# Varying a minibinder against an HTH merR-type domain-containing protein

The target is an HTH merR-type domain-containing protein.

Target sequence: MSTIETFQIPTTQTSFATKEVTAITGMTKDALRYYERLGLLGAVPRDRNHYRQYSPQNLERLQFVQIFKRLGLDLNLLAGTDLNVTPARKAQDLRQYQQTVRQEMAHLTEIDAFLQRKIDYFDELTPKA

Starting minibinder: SEEEDKRAVRLIIRHLKRALREAKRLIRELNGVDDEDNDAAASAELAAAFKAVDAGEDGVDESSPTGRRLKRTVLRIILLILMLYAVIFP

A model of the two together, with the target as the first chain:
């Protein structure tokens, strides 16, 4: 089966009680509390009695958490990565990384040229078959 | 298409795991630790570097070539996580 397969989020429901989330996801209440403490779910709304009312967005984040864990990846990496930063901040970070990628491509191009020169040198030393 | 997405996911995961191994090696180099099997300590330090880099803080020492390479590798891992998220939840 695909490694991206996960639980389904009911499309007709906009708020989920904790018991509903555990039933949908198969996760325990302790696991849900732990993921929330790590900041993985985003904001978790509360009703006037302070009971959690999970949003579809909270459930989408739980889908990603489940997938991330099944891939054998450390959840602390996900907790350290802020998926909710502004689009402007994301674009700035990506532009900085793009500059790094372009520098690495230039270095690889130089290495490729060097390799070609060495191939040509040894080809000249190799008797024609 | 579903096959193109599965291939993209596999590629992203491969590069992510490779970058994670490199980051841990660089952390051990910065700490002067030989090839000891202490993956937990390196993983914890990597998570701290992630938080600092993502927040824009001076959490990674860039005064050395190894430190500069670690920061670049951390940024690459962050991008790969974002790309994985984007492929899974378009």
């Amino acid at each position: 089966m695909s490694t991206i397969e996960t639980f389904q989020i009911p499309t007709t429901q906009t708020s989920f009680a904790t018991k509903e989330v555990t039933a949908i996801t198969g996760m325990t209440k302790d696991a849900l509390r732990y993921y929330e403490r790590l900041g993985l779910l985003g904001a978790v709304p509360r009703d006037r009695n302070h009971y959690r009312q999970y949003s579809p967005q909270n459930l989408e984040r739980l889908q990603f958490v489940q997938i991330f864990k099944r891939l054998g990846l450390d959840l602390n990496l996900l907790a350290g990565t802020d998926l909710n930063v502004t689009p402007a901040r994301k674009a700035q970070d990506l532009r900085q990384y793009q500059q790094t990628v372009r520098q690495e491509m230039a270095h690889l191009t130089e290495i490729d040229a060097f390799l070609q020169r060495k191939i040509d040198y040894f080809d000249e030393l190799t008797p024609k078959a | 298409s579903e096959e193109e997405d599965k291939r993209a996911v596999r590629l992203i995961i491969r590069h992510l795991k490779r970058a994670l191994r490199e980051a841990k090696r660089l952390i051990r180099e910065l700490n002067g630790v030989d090839d000891e099997d202490n993956d937990a300590a390196a993983s914890a330090e990597l998570a701290a570097a992630f938080k600092a880099v993502d927040a824009g803080e001076d959490g990674v020492d860039e005064s050395s070539p190894t430190g500069r390479r670690l920061k670049r590798t951390v940024l690459r891992i962050i991008l790969l996580i974002l790309m994985l998220y984007a492929v899974i939840f378009p």

Every structure and binding outcome here is computed, and none has been measured.

## Round 1: R72K, I81W and Y85F

All three mutations sit in the binder's third helix. Arg72 has no consistent target contact, Ile81 nestles against the target's Phe64, Phe68, Leu77 and Thr81, and Tyr85 hydrogen-bonds to target Glu60 while touching Phe64 and Leu83.

The variant comes out far behind the starting design in the prediction, with no reliable placement on the target. Tryptophan may be too bulky, and phenylalanine lacks tyrosine's hydrogen-bonding hydroxyl, but the effects cannot be separated.

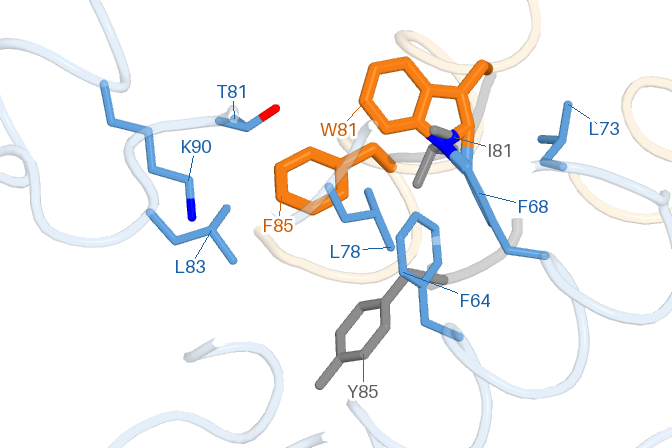
I81W and Y85F near target Phe64, Phe68 and Leu83, with old side chains in gray, new ones in orange and target residues in blue. The close-ups each come from a single predicted structure, whose polar contacts are dashed; the discussion ignores those that don't recur across predictions.

## Round 2: L20M and L82W

Leu20, in the binder's first helix, touches target Leu77, while Leu82, in the third, rests against target Thr81.

Together these mutations come out behind in the prediction, and the binding geometry becomes uncertain. Flexible methionine might fit less snugly than leucine, or the large tryptophan ring might crowd its neighbors.

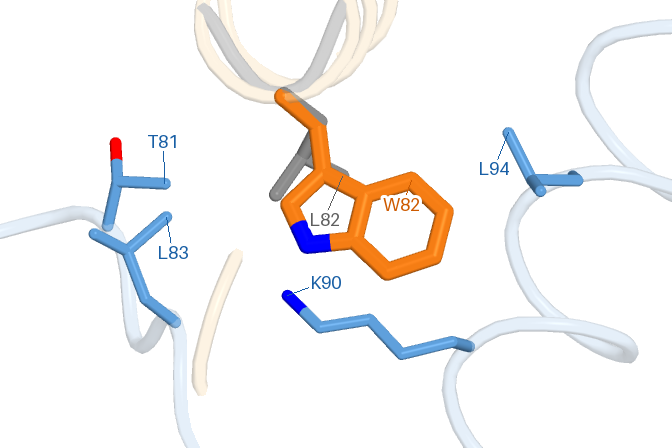
L82W overlaid on the earlier design's pose, beside target Thr81, Leu83, Lys90 and Leu94.

## Round 3: F50D

Phe50 reaches from the binder's second helix to target Leu77. Swapping it for aspartate puts the design far behind in the prediction.

No dependable complex emerges. A likely reason is that a negative charge now lies beside a hydrophobic side chain, where it would give up water without gaining a polar partner.

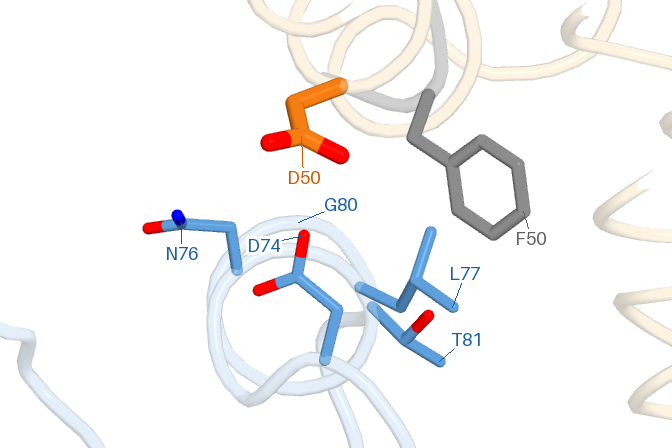
F50D laid onto the earlier pose, with target Asn76, Leu77 and Thr81.

## Round 4: A47Q and R72I

The binder's small Ala47, in helix 2, sits against target Asn76. Its Arg72, in helix 3, has no regular partner on the target.

This pair comes out behind in the prediction and lacks a convincing pose. Glutamine may need more room than alanine leaves, or losing the arginine may affect the binder itself.

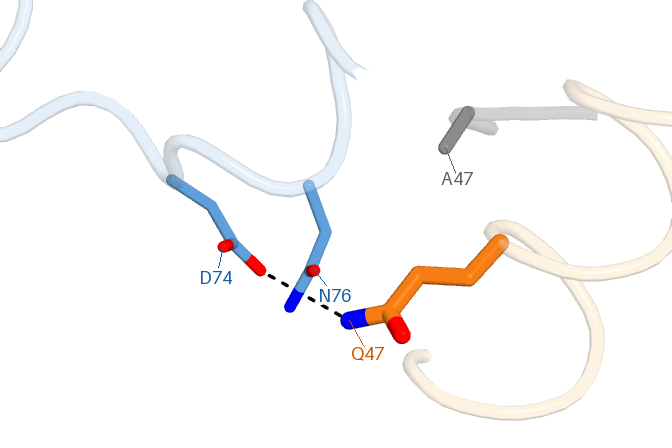
A47Q beside target Asp74 and Asn76.

## Round 5: I81T

Here binder Ile81 changes alone, at its contact with target Phe64, Phe68, Leu77 and Thr81. In the prediction, threonine comes out far behind.

The binder can no longer be placed with confidence. Threonine branches as isoleucine does but is smaller and carries a hydroxyl, which suggests that this largely oily patch needs a well-fitted hydrocarbon side chain.

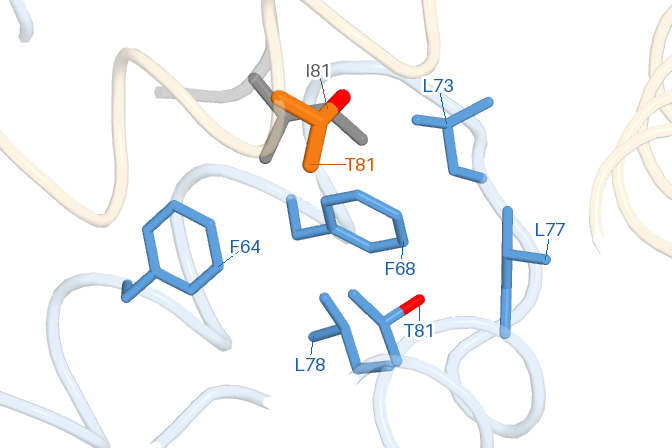
I81T among target Phe64, Phe68, Leu77 and Thr81.

## Round 6: I13L, D54N and Y85E

Each binder helix takes one mutation. Ile13 touches target Leu71, Asp54 hydrogen-bonds to the backbone of target Asp82, and Tyr85 bonds to target Glu60 while lying against Phe64 and Leu83.

The trio lands far behind in the prediction, without a settled pose. Y85E is the chemical suspect, since it removes a ring and brings a negative charge toward target Glu60, though the two milder swaps could contribute.

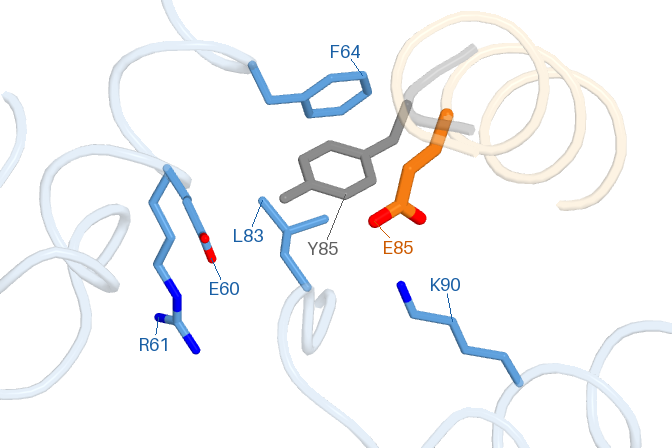
Y85E with target Glu60, Arg61, Phe64 and Leu83.

## Round 7: L16F, K51R and R76K

On the binder, Leu16 in helix 1 meets target Leu73, Lys51 in helix 2 grazes target Gly80, and Arg76 in helix 3 lies against target Tyr97.

The result comes out behind in the prediction, and its contacts are unresolved. Both lysine and arginine are positive, so crowding by the new phenylalanine is a plausible cause, although it is not tested alone.

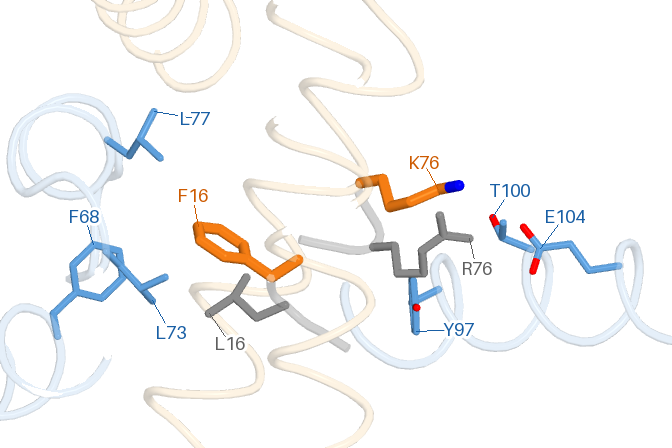
L16F and R76K near target Phe68, Leu73 and Tyr97.

## Round 8: I81K

Lysine replaces binder Ile81 amid target Phe64, Phe68, Leu77 and Thr81. The variant comes out far behind in the prediction, leaving the starting sequence as the best design so far.

There is no trustworthy bound arrangement. Burying a charge here is probably costly, and together with the threonine and tryptophan variants, this points to a site that favors a medium-sized nonpolar residue.

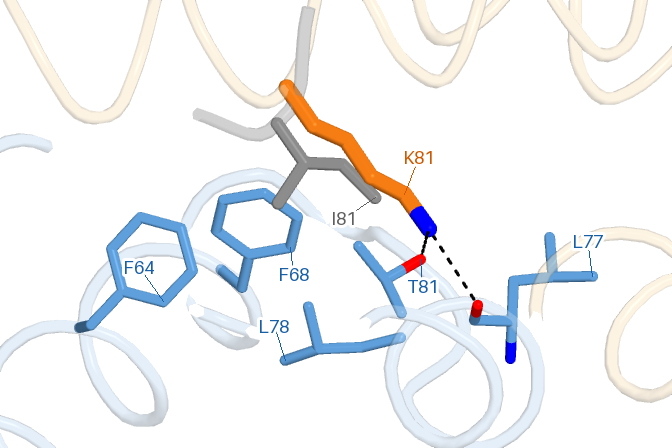
I81K facing target Phe64, Phe68, Leu77 and Leu78.

## Round 9: F50I, L79A and I88Q

Binder Phe50 touches target Leu77. In helix 3, Leu79 meets target Tyr97, and Ile88 sits among target Ile4, Phe64 and Ile67.

The combination comes out about level in the prediction and is not kept. Ile50 only brushes the target, while Ala79 still reaches Tyr97. Gln88 retains target Ile67 and hydrogen-bonds to Ser2 and the Ile4 backbone. Elsewhere, gains include a salt bridge from binder Asp54 to target Arg89. New polar contacts may offset the lost packing.

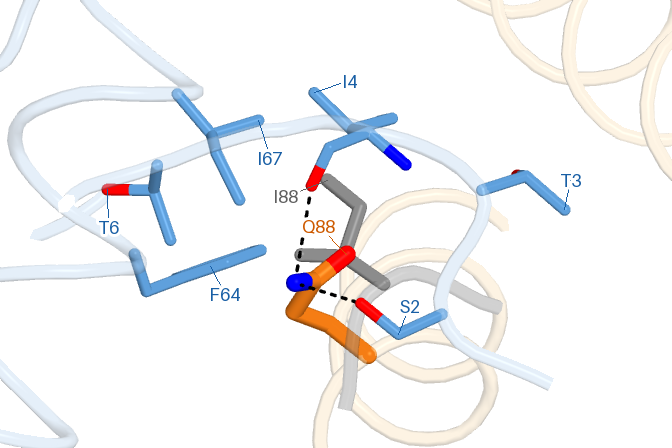
I88Q alongside target Ser2, Ile4, Phe64 and Ile67.

## Round 10: D54Q

Asp54, in the binder's second helix, hydrogen-bonds to the backbone of target Asp82. With glutamine in its place, the variant comes out ahead in the prediction and becomes the best design so far.

Gln54 rests against target Gly80 and hydrogen-bonds to its backbone and to Thr81. Glutamine is longer than aspartate, uncharged, and able to donate hydrogen bonds as well as accept them, which probably suits this target loop better.

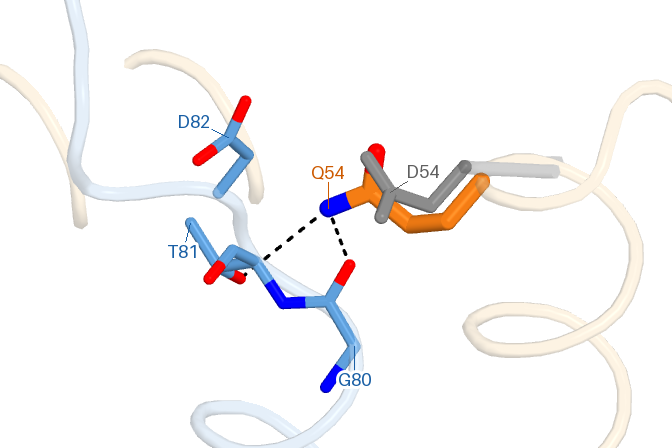
D54Q by target Gly80, Thr81 and Asp82, with the old binder laid onto the new pose.

## Round 11: I81W and M83I

In binder helix 3, Ile81 contacts target Phe64, Phe68, Leu77 and Thr81, while Met83 lies against target Leu94 and Tyr97.

Against the design carrying D54Q, this one comes out far behind in the prediction and has no reliable pose. Both variants with Trp81 fare alike, consistent with overcrowding, though neither isolates that mutation.

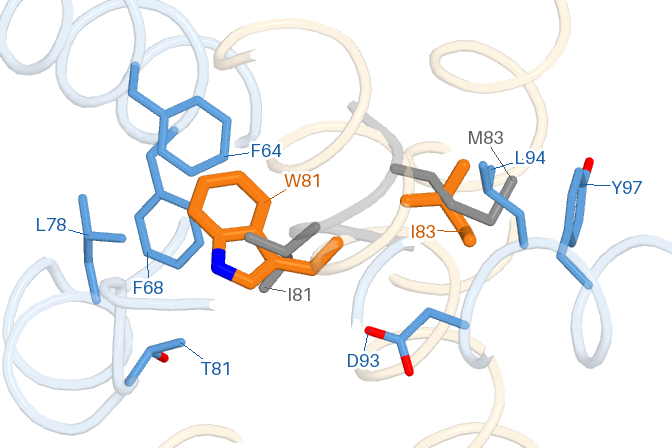
I81W and M83I with target Phe64, Phe68, Leu94 and Tyr97.

## Round 12: L84K

Binder Leu84, one helical turn from Ile81, also presses against target Phe64. The prediction puts the lysine variant far behind.

Its position on the target is uncertain. The likely explanation echoes I81K: a charged side chain is a poor substitute for a hydrocarbon in this hydrophobic patch.

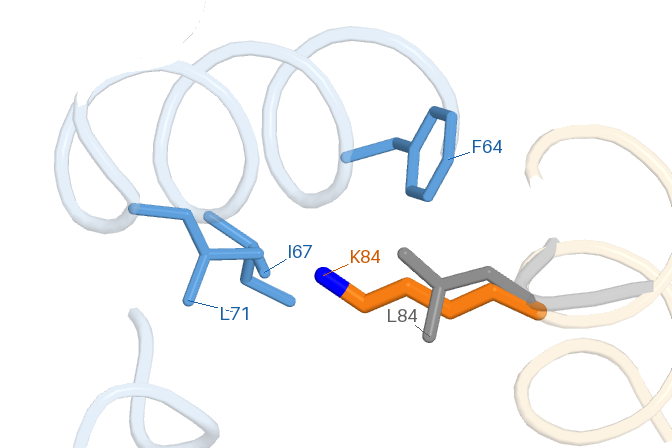
L84K superimposed on the earlier pose, near target Phe64, Ile67 and Leu71.

## Round 13: R76F and F89M

Binder Arg76 touches target Tyr97. Phe89, in the binder's tail after helix 3, contacts target Glu60, Gln63 and Phe64.

These mutations come out behind in the prediction. Met89 keeps the same partners, but Phe76 makes no lasting contact, and binder Ile81 loses touch with target Phe64. Those losses may explain the drop, with the responsible mutation unclear.

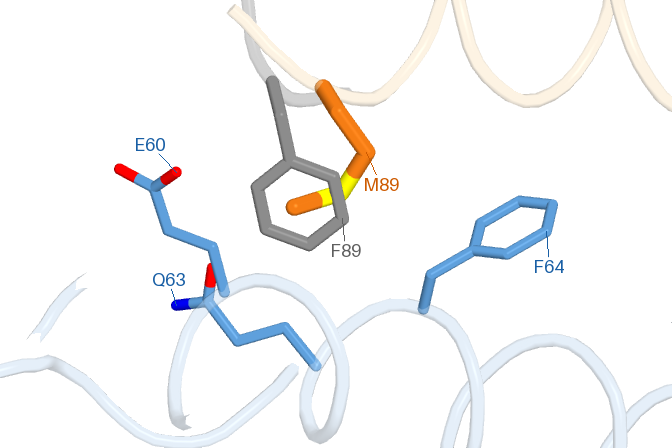
F89M next to target Glu60, Gln63 and Phe64.

## Round 14: I13T and M83V

Ile13, in the binder's first helix, meets target Leu71. Met83, in the third, meets target Leu94 and Tyr97.

The pair comes out far ahead in the prediction, and both mutations join D54Q in the best design so far. Thr13 still touches target Leu71, and Val83 lies against target Asp93 and Tyr97. Helix 1 also engages further: binder Lys6 reaches target Ile4, Val9 reaches target Leu71, and His15 hydrogen-bonds to target Tyr97. Binder Tyr85 loses a contact with target Arg61. The smaller side chains may let the helices settle closer, though neither can take the credit alone.

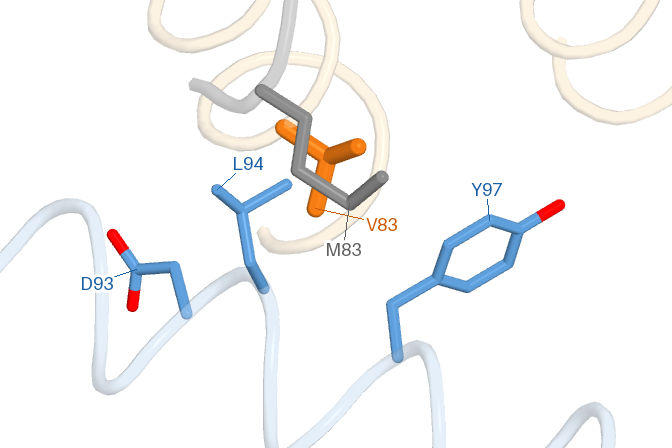
M83V beside target Asp93, Leu94 and Tyr97.

## Round 15: K6R, V83L and L84Y

Lys6, early in binder helix 1, touches target Ile4. In helix 3, Val83 contacts target Asp93 and Tyr97, and Leu84 now meets target Phe64 and Phe68.

This variant falls far behind in the prediction, with no well-defined complex. Every replacement is larger than the residue it succeeds, so crowding is a reasonable guess.

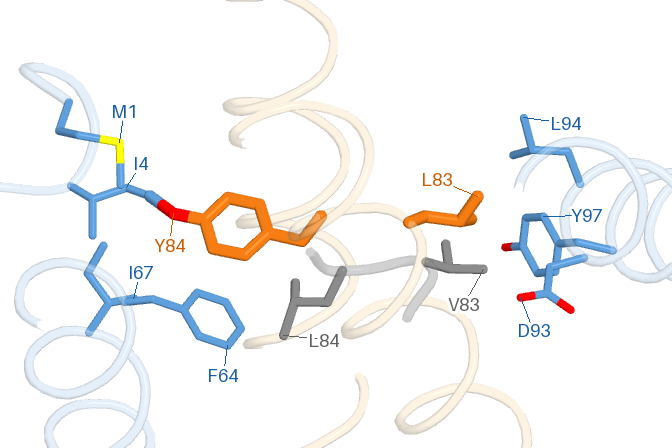
L84Y and V83L near target Phe64, Ile67, Asp93 and Tyr97.

## Round 16: L16K, L79F and V83K

Binder Leu16 rests on target Leu73. Binder Leu79 and Val83 share the target's Asp93 and Tyr97, with Leu79 also reaching target Gln96.

The three come out far behind in the prediction, and no credible pose remains. Two lysines at nonpolar packing positions could be responsible, as could the extra bulk of phenylalanine.

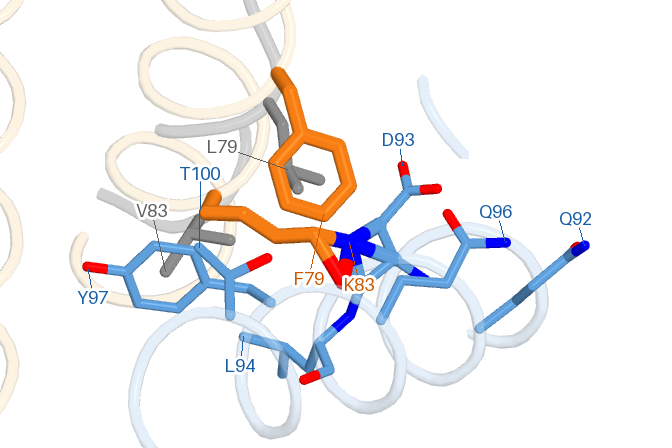
L79F and V83K with target Asp93, Leu94, Gln96 and Tyr97.

## Round 17: L16D, A47M and F50I

Binder Leu16 contacts target Leu73. In helix 2, Ala47 now only skims target Asn76, and Phe50 touches target Leu77.

In the prediction, this set comes out behind. Met47 reaches target Asp74, Asn76 and Leu77, but Asp16 and Ile50 make only glancing contact. Binder Leu84 loses target Phe64, and Tyr85 loses its hydrogen bond to target Glu60. Gains elsewhere, including a salt bridge from binder Arg76 to target Glu104, apparently do not compensate.

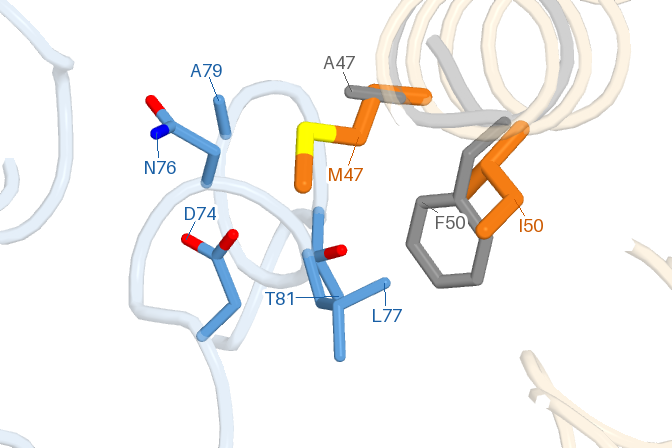
A47M and F50I by target Asp74, Asn76 and Leu77.

## Round 18: K6E, F50V and L82N

Across the binder's three helices, Lys6 touches target Ile4, Phe50 touches target Leu77, and Leu82 touches target Thr81 and Asp93.

The variant comes out ahead in the prediction, and all three mutations are carried forward. Glu6 hydrogen-bonds to target Ser2 and Thr3 and to the backbone of Thr3 and Ile4. Val50 hardly reaches target Leu77, and Asn82 keeps only target Asp93. Binder Ala47 and Ile88 pick up target Asn76 and Ile4, respectively. Glutamate is a good acceptor for hydroxyls and backbone amides, so its new bonds may drive the gain, but K6E is not isolated.

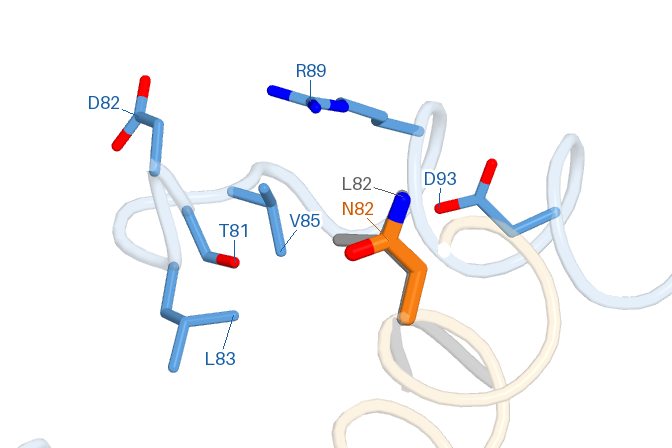
L82N among target Thr81, Leu83, Arg89 and Asp93.

## Round 19: N82L

Binder Asn82, which lies against target Asp93, reverts to leucine. The two versions come out roughly even in the prediction, so asparagine stays.

Leu82 also touches target Asp93. Binder Glu6 adds packing against target Thr3, while Leu84 loses target Phe64 and Phe68, shifts that do not readily explain a tie. The result suggests that the previous gain owes more to K6E, F50V or both than to L82N.

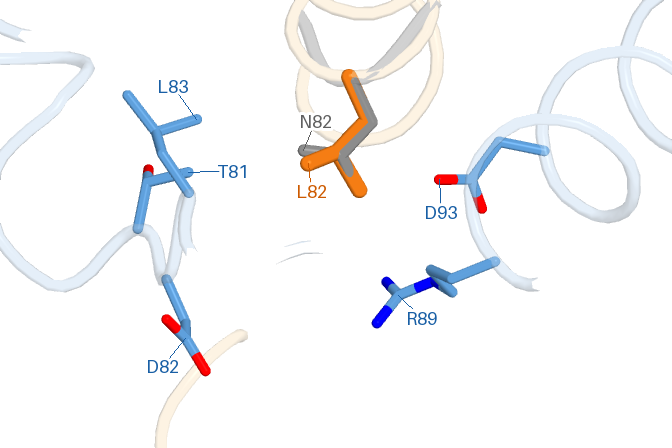
N82L near target Thr81, Arg89 and Asp93.

## The overall best: K6E, I13T, F50V, D54Q, L82N and M83V

The design from round 18 is the overall best. It comes out far ahead of the start in the prediction, with a confidently modelled interface.

Final sequence: SEEEDERAVRLITRHLKRALREAKRLIRELNGVDDEDNDAAASAELAAAVKAVQAGEDGVDESSPTGRRLKRTVLRIILLINVLYAVIFP

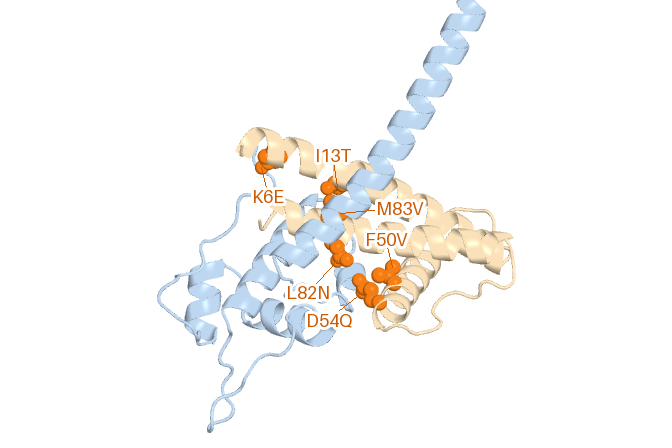
The whole final complex, with the target in pale blue, the binder in pale orange and side chains that differ from the start as orange spheres.

## What this target wants from a binder

The predictions favor a hydrophobic face on binder helix 3, with Ile81 and Leu84 covering target Phe64 and Phe68. Medium-sized nonpolar side chains appear to suit both positions. Binder Tyr85, Ile88 and Phe89 extend that face, and the tyrosine adds a hydrogen bond to target Glu60, though these three are varied only in combinations.

Around this center, the predictions favor hydrogen-bonding partners for the target's loops. Binder Gln54, against target Gly80 and Thr81, has the clearest support, while Glu6 at the target's N-terminus is a probable contributor. The compact Thr13 and Val83 are favored as a pair, facing target Leu71 and Tyr97, respectively. Binder Leu16 seems best left against target Leu73. Position 50 accepts smaller nonpolar residues alongside other mutations, and position 82 takes asparagine or leucine about equally.

The predictions argue most directly against lysine at binder positions 81 and 84, threonine at 81 and aspartate at 50. With less certainty, they also discourage large aromatic rings at 81, 82 and 84, and a negative charge at 85.